# Fitting a helical minibinder to a Haloferacales oxidase-family protein

A sheet that mixes greasy and polar side chains sets a binder an awkward chemical problem: it must cover the nonpolar surface without stranding groups that would rather face water. The target here was a pyridoxamine 5'-phosphate oxidase family protein from Haloferacales, whose site placed P40, V77, F79 and W86 among threonines, serines and charged residues. The structures were modeled, and every effect on binding should be read as a prediction from them.

Target sequence: MDSQQSVSLSEDELEMFLGTGGTGTLAFGTDRSEPPYAIPVSYGFDSETRQFFFRLAHAPRSDELPSKPTQNPVTFVTFSETPTGWHSAIASGTLTGISEPAVDDVAAEALRRIHIPLVDIYDHPTKEVEFAFFRLDPETLSGRKEAHVDD

Starting binder: ESKEEIFMEYMRRVSQIVAEYANKRFNSDDEEEKERIIEEMFREMKKASEEVFKEFGKEEFFDLLFLLYN

Predicted complex (target, then binder):
Amino acid sequence: MDSQQSVSLSEDELEMFLGTGGTGTLAFGTDRSEPPYAIPVSYGFDSETRQFFFRLAHAPRSDELPSKPTQNPVTFVTFSETPTGWHSAIASGTLTGISEPAVDDVAAEALRRIHIPLVDIYDHPTKEVEFAFFRLDPETLSGRKEAHVDD
Amino acid sequence: ESKEEIFMEYMRRVSQIVAEYANKRFNSDDEEEKERIIEEMFREMKKASEEVFKEFGKEEFFDLLFLLYN
């Protein structure tokens, strides 16, 4: 019995779901000789520019983060249950580094909203972790929601 | 286990699912296959989330997501 289907979110529904930010997963493109890699992230989102913003940890004593994610395509996924069912969004594009976030008003505002503690997957105290800031201007961005089918 | 530890395990499982399926999608040449891959990914993510709900209850899970967001 097929009791569930998914349908596309409208642009307004997608913006409502993404809000100003939240948590999700950032997957890095690899060639076929490397294992796939993804990390949990907190994100900011600006609905006017439809850009995502990330604060990624780069531990000063470790190179465990993948090198230079800005050179590879990335896929960002966020997925959560809401009171009206499961919603998801997927965005693809290339990360661009932000060297001067305080100068870019959009980036600065979005990054301020990323005040949720990121989970430290590299086992470093937060006060010892260097952060790098990134923007994703997605080449593709879409969302889906569950559709209920009558029993 | 603490709520943070359980959330970390959930995020680890979700990250592995996303990494595997995003890589499959990247390596596919067929647009219909790409769509099937995304649907399978979200089904697996839903299973992982529902297992966490069995351990937390939905209200506690939403509270944890809200805390981590804010």

The 70-residue binder had three helices. The first lay along target P36 to P40, T25 and T75, the second covered target V77, F79, W86 and I90, and the third reached target E81 and I116. Each variant was made from the running best and compared with it, beginning with the starting design.

## Variant 1: M8D, A22R and F53R

In the binder's first helix, M8 had no lasting contact and A22 sat against target T75; in the second, F53 rested on target W86. The variant ranked lower and was set aside. It could not be placed reliably on the target. Three new charges, one replacing a small interface residue, may have been hard to accommodate, but no single mutation could be blamed.

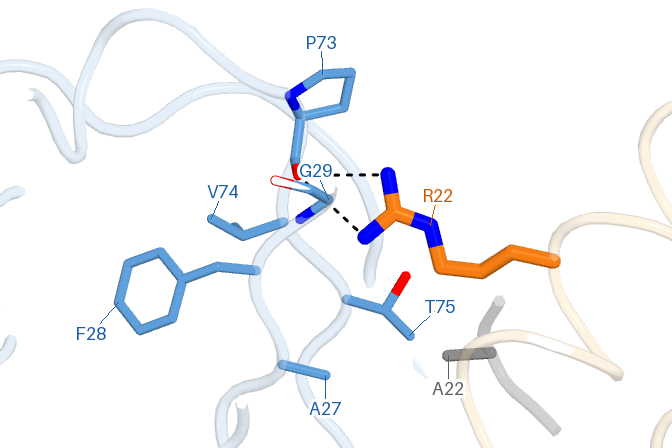
A22R near target A27, P73 and T75, with the old side chain gray, the new one orange and target residues blue. Each close-up shows one of several predicted models, with close polar atoms joined by dashes; the text goes by what most predictions agree on, which may be fewer bonds.

## Variant 2: F42N

Binder F42, in the second helix, lay across target V77, F79 and S88. Predicted binding was far weaker with asparagine, and no dependable bound arrangement emerged. A small polar amide probably could not replace a ring covering this largely nonpolar patch.

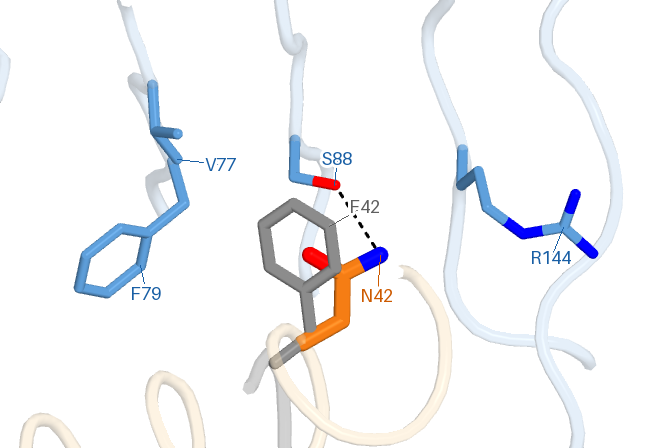
F42N with target V77, F79, S88 and R144.

## Variant 3: E39D

Binder E39, a turn earlier in that helix, had no consistent partner. Shortening it by one methylene was predicted to strengthen binding, and this became the running best. D39 hydrogen-bonded to target S6 and formed a salt bridge with target R144. Since the charge was unchanged, the likely advantage was a less flexible side chain that held its carboxylate at a suitable distance.

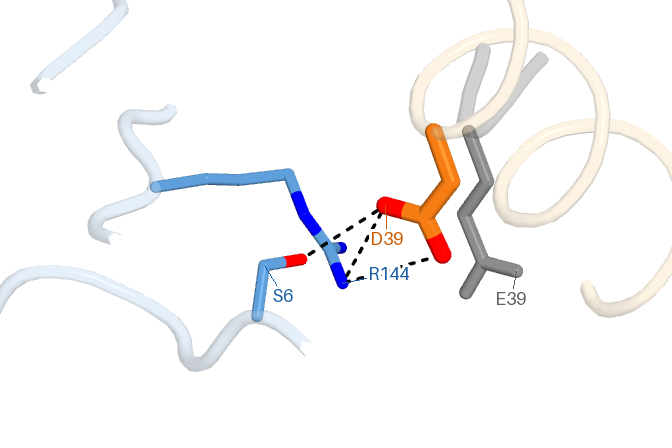
E39D with target S6 and R144.

## Variant 4: S15W, F66M and Y69W

Binder S15 hydrogen-bonded to the backbone of target A38. In the third helix, F66 touched target T23 and I116, while Y69 met target P40. This variant ranked far lower, and its position on the target was uncertain. Crowding by the tryptophans was plausible, though the loss of the F66 ring could also have contributed.

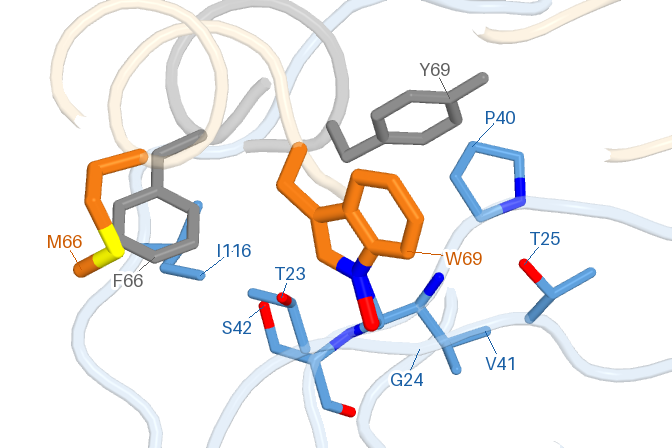
Y69W and F66M near target T23, P40, V41 and I116.

## Variant 5: N70Y

The binder's terminal residue, N70, leaned on target I116. Tyrosine there was predicted to impair binding. It only grazed that isoleucine, and the binder settled differently, with F42 and M45 leaving target V77. The ring may have been too bulky for the original arrangement.

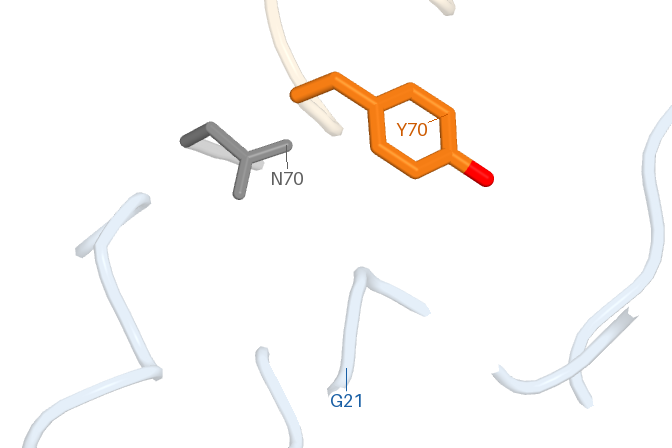
N70Y near target G21, with the old binder laid onto the new pose.

## Variant 6: V14Q, F42A and N70W

Binder V14 brushed target T25, F42 covered target V77, F79 and S88, and N70 touched target I116. Predicted affinity was far lower, with no trustworthy model of the complex. Removing the ring at 42 echoed variant 2, and enlarging residue 70 echoed variant 5, so either or both could have been responsible.

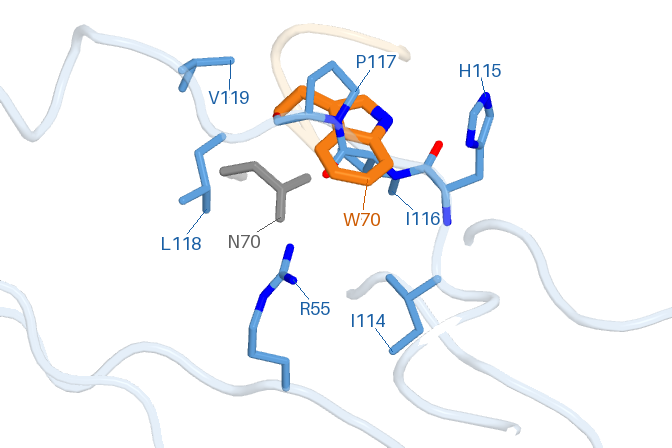
N70W near target R55, H115 and I116, with the variant laid onto the earlier design's pose.

## Variant 7: L65F

Binder L65, in the third helix, contacted target T23. Phenylalanine ranked higher and joined D39 in the running best. The ring kept that contact and extended to target P40 and V41, suggesting that a broad, flat side chain covered surface leucine could not reach. Meanwhile, binder K58 traded its salt bridge with target E81 for a hydrogen bond to that residue's backbone.

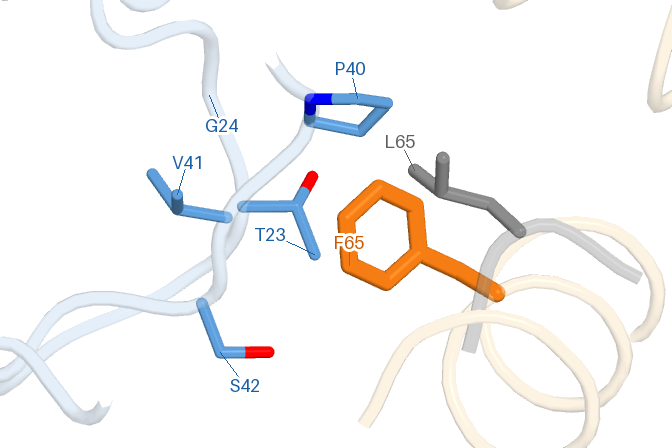
L65F with target T23, P40, V41 and S42.

## Variant 8: D39Y, E50Y and F65H

Binder D39 paired with target R144, E50 skimmed target W86, and F65 spanned target T23, P40 and V41. Together these mutations were predicted to weaken binding greatly. The binder moved: Y39 met target Q4, Y50 still only skimmed the tryptophan, and H65 kept just a faint touch on target T23. Losing a salt bridge and a nonpolar contact patch at once probably explained much of the drop.

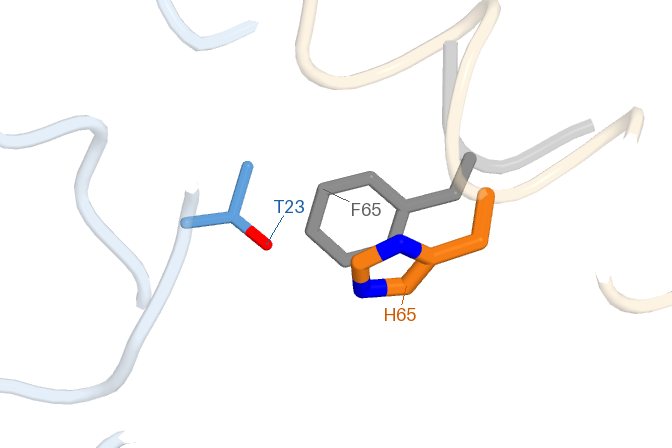
F65H near target T23, with the old binder laid onto the new pose.

## Variant 9: E35Y, F62H and F65S

Binder E35 also formed a salt bridge with target R144, while F62 and F65 both lay against target T23, the latter reaching P40 and V41 too. Predicted binding was much weaker. Y35 made only glancing contact with the arginine, H62 had no regular partner, and S65 scarcely reached target T23 and S42. The second helix had lost a charge pair and the third much of its nonpolar face, and their costs could not be separated.

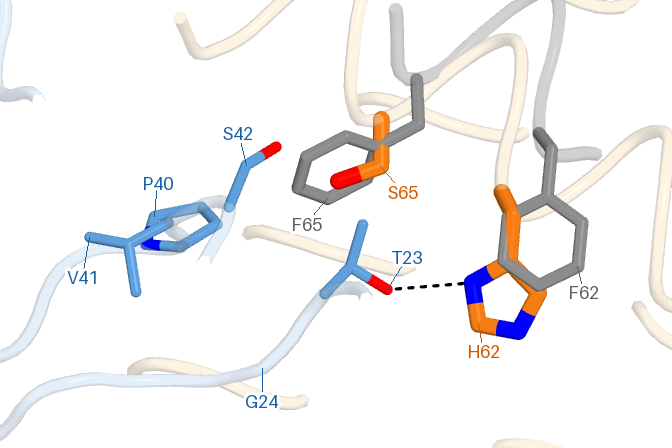
F65S and F62H near target T23, P40, V41 and S42.

## Variant 10: F53V

Binder F53, late in the second helix, rested on target W86. With valine the design ranked about the same, so the running best stood. V53 made no persistent contact, which suggested that this aromatic pairing was dispensable.

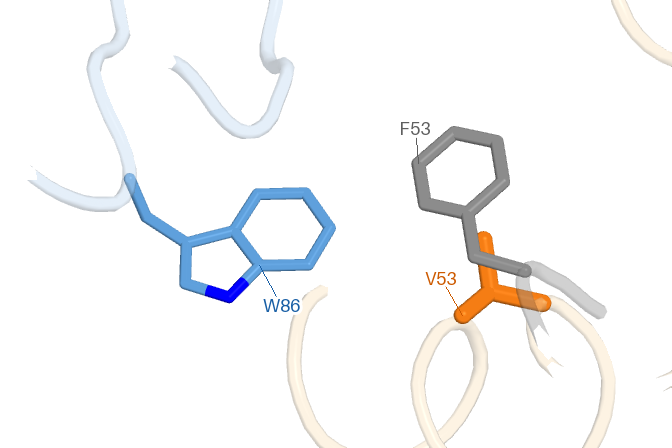
F53V with target W86.

## Variant 11: K58Y

Binder K58, early in the third helix, lay alongside target E81 and hydrogen-bonded to its backbone. Predicted affinity was lower with tyrosine. Y58 found no stable partner, the binder was displaced, and F65 left target T23. The lysine may have helped position this helix.

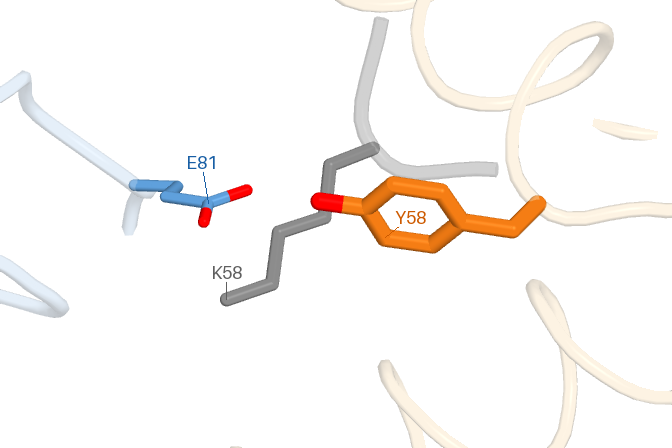
K58Y near target E81, with the old binder laid onto the new pose.

## Variant 12: F65I

Isoleucine replaced the binder ring that covered target T23, P40 and V41. The variant ranked far lower, and I65 held none of those contacts. Hydrophobicity alone was apparently insufficient. Isoleucine lacks the ring's reach, and its branching next to the backbone suits a helix less well than leucine's shape, which may have added to the cost.

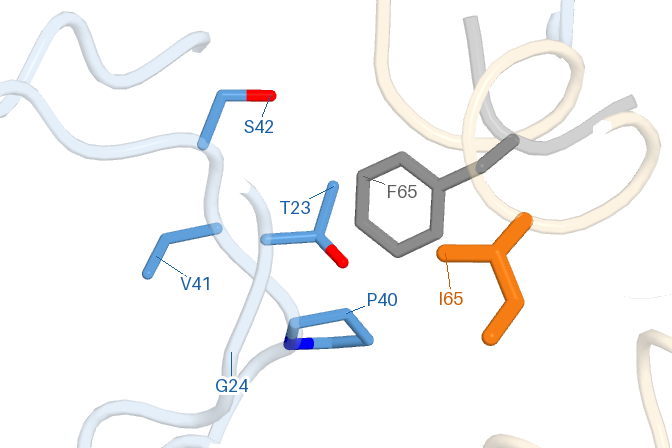
F65I with target T23, P40, V41 and S42.

## Variant 13: K58L

Leucine took the place of the binder lysine that engaged target E81. This was predicted to weaken binding. L58 made no sustained contact, and the binder again sat differently. Both replacements pointed to a role for the long, flexible side chain and its amine beside an acidic residue.

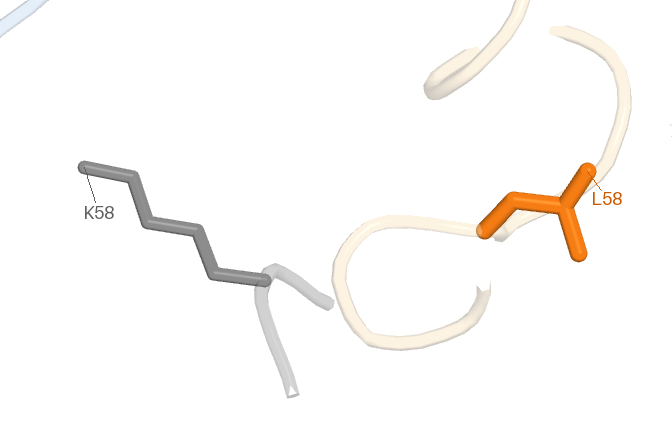
K58L, with the old binder laid onto the new pose and no target residue close enough to be drawn.

## Variant 14: F53I

The binder phenylalanine on target W86 was changed to isoleucine. Predicted binding was weaker, although I53 still touched the tryptophan. Elsewhere, binder F65 lost target P40 and K46 lost its hydrogen bond to target Q4. The contacts at 53 did not explain why isoleucine fared worse than valine.

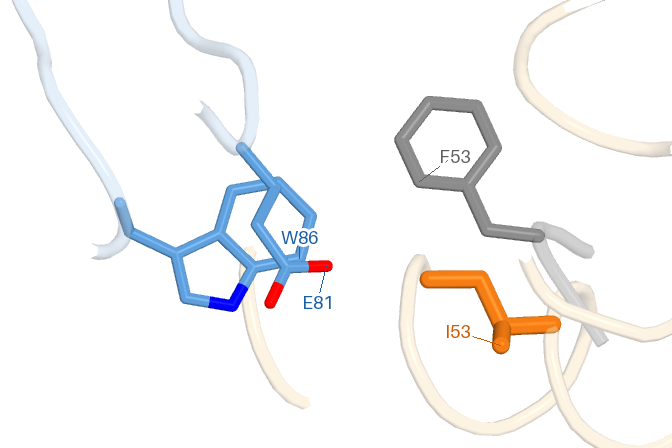
F53I with target E81 and W86.

## Variant 15: S15V, F42Y and N70S

In the running best, binder S15 touched target A38, F42 lay on target F79 and S88, and N70 hydrogen-bonded to target R55. The combination was predicted to improve binding, and all three mutations were carried forward.

V15 added target P40 to its contact with A38, while S70 only brushed target A57 and I116. Y42 nestled among target S6, F79, W86, H87 and R144 to E146, hydrogen-bonding to the backbones of W86 and E146. Tyrosine offers a nonpolar ring with a polar tip, which seems suited to a greasy patch bordered by accessible backbone. That was a plausible source of the gain, but none of the three mutations was tested alone.

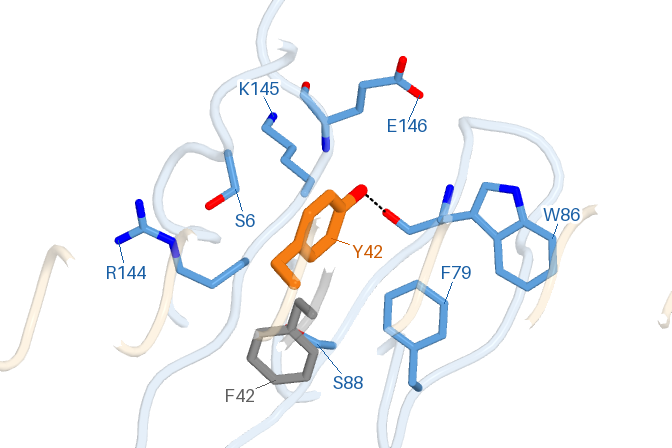
F42Y among target S6, F79, W86, R144 and E146.

## Variant 16: E35D, S49G and L67K

Binder E35 paired with target R144, S49 fitted against target F79 and W86, and L67 had no regular contact. Predicted affinity was much lower. D35 preserved the salt bridge and K67 remained unengaged, but G49 lost both aromatic neighbors, and Y42 slipped from target H87 and K145. Glycine, which removes a side chain and tends to loosen helices, was a reasonable but unproven suspect.

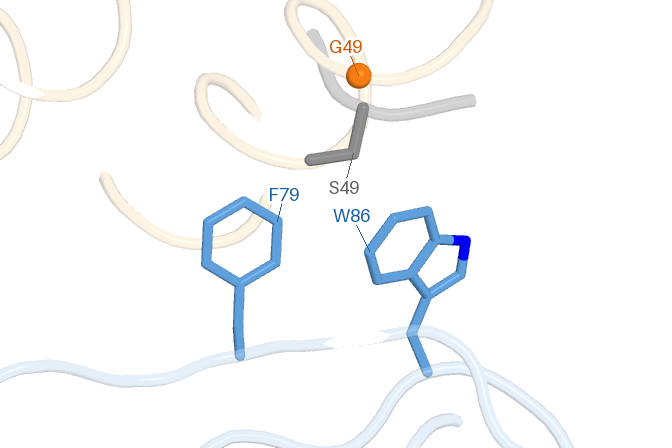
S49G with target F79 and W86.

## Variant 17: Y42F, F53W and F65L

Binder Y42 hydrogen-bonded to the backbones of target W86 and E146, F53 touched target W86, and F65 covered target T23, P40 and V41. The variant ranked far lower. F42 returned to target V77, F79 and S88 without those hydrogen bonds, W53 met target E81 and W86, and L65 lost its hold. Both reversions probably hurt, though their shares, and that of the tryptophan, remained unresolved.

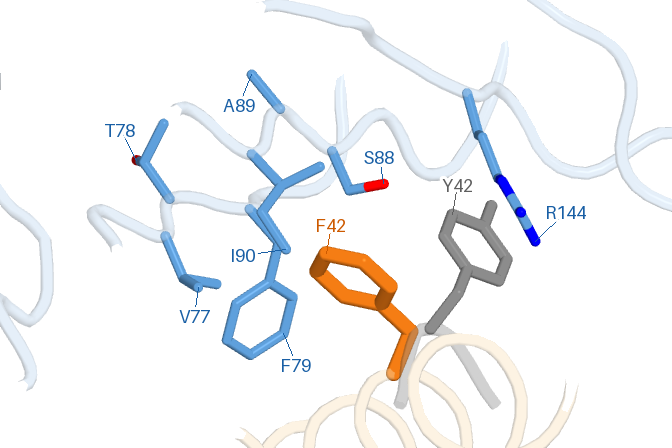
Y42F near target V77, F79, S88 and R144.

## Variant 18: R43E, M45L and L67K

Binder R43 grazed target Q4, M45 lay against target F79, and L67 had no fixed partner. Predicted binding was essentially unchanged, and the mutations were not kept. E43 touched target Q5, L45 retained the phenylalanine contact, and K67 stayed unengaged. These positions seemed tolerant, making L67K a less likely cause of the loss in variant 16.

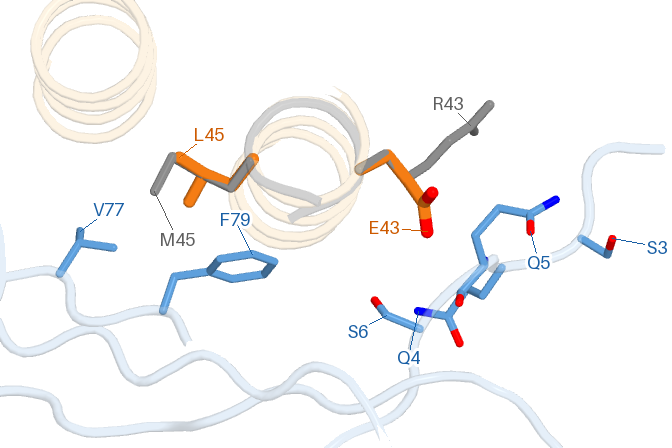
R43E and M45L near target Q4, Q5, V77 and F79.

## Variant 19: E50W

Binder E50 rested against target W86. Tryptophan in its place was predicted to impair binding. W50 made no lasting contact, and binder S49 lost target F79. The large ring may have lacked a suitable orientation for stacking and disturbed its neighbor instead.

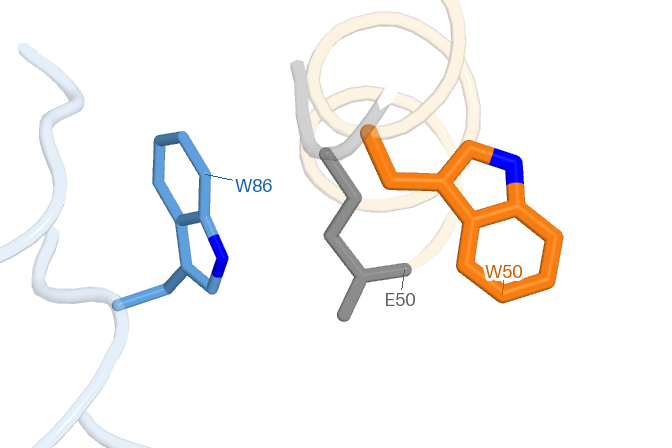
E50W with target W86.

## The resulting design

Variant 15 was the best overall, carrying S15V, E39D, F42Y, L65F and N70S. It ranked far higher than the starting design, and its interface was modeled with confidence.

Final binder: ESKEEIFMEYMRRVVQIVAEYANKRFNSDDEEEKERIIDEMYREMKKASEEVFKEFGKEEFFDLFFLLYS

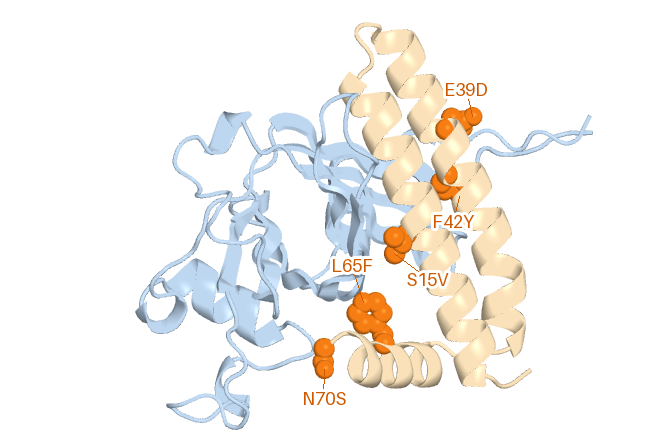
The final complex, with the target pale blue, the binder pale orange and side chains that differ from the start as orange spheres.

## What this target wants from a binder

The predictions favored aromatic side chains at two binder positions. At 42, a ring covered target F79, and the best design used tyrosine to reach the backbones of target W86 and E146 as well. At 65, phenylalanine spanned target T23, P40 and V41 and outranked both leucine and isoleucine.

Around these, the models favored aspartate at binder 39 near target S6 and lysine at 58 beside target E81. The best design also had an acid at 35 paired with target R144, valine at 15 against target A38 and P40, and serine at 49 against target F79 and W86, although these were never tested individually.

The predictions argued against removing either key ring, replacing binder K58 with tyrosine or leucine, or adding bulky aromatics at 50 or 70. Glycine at 49 was suspect, and position 53 tolerated valine but not isoleucine. Extra size was favored only where the side chain could reach a matching surface.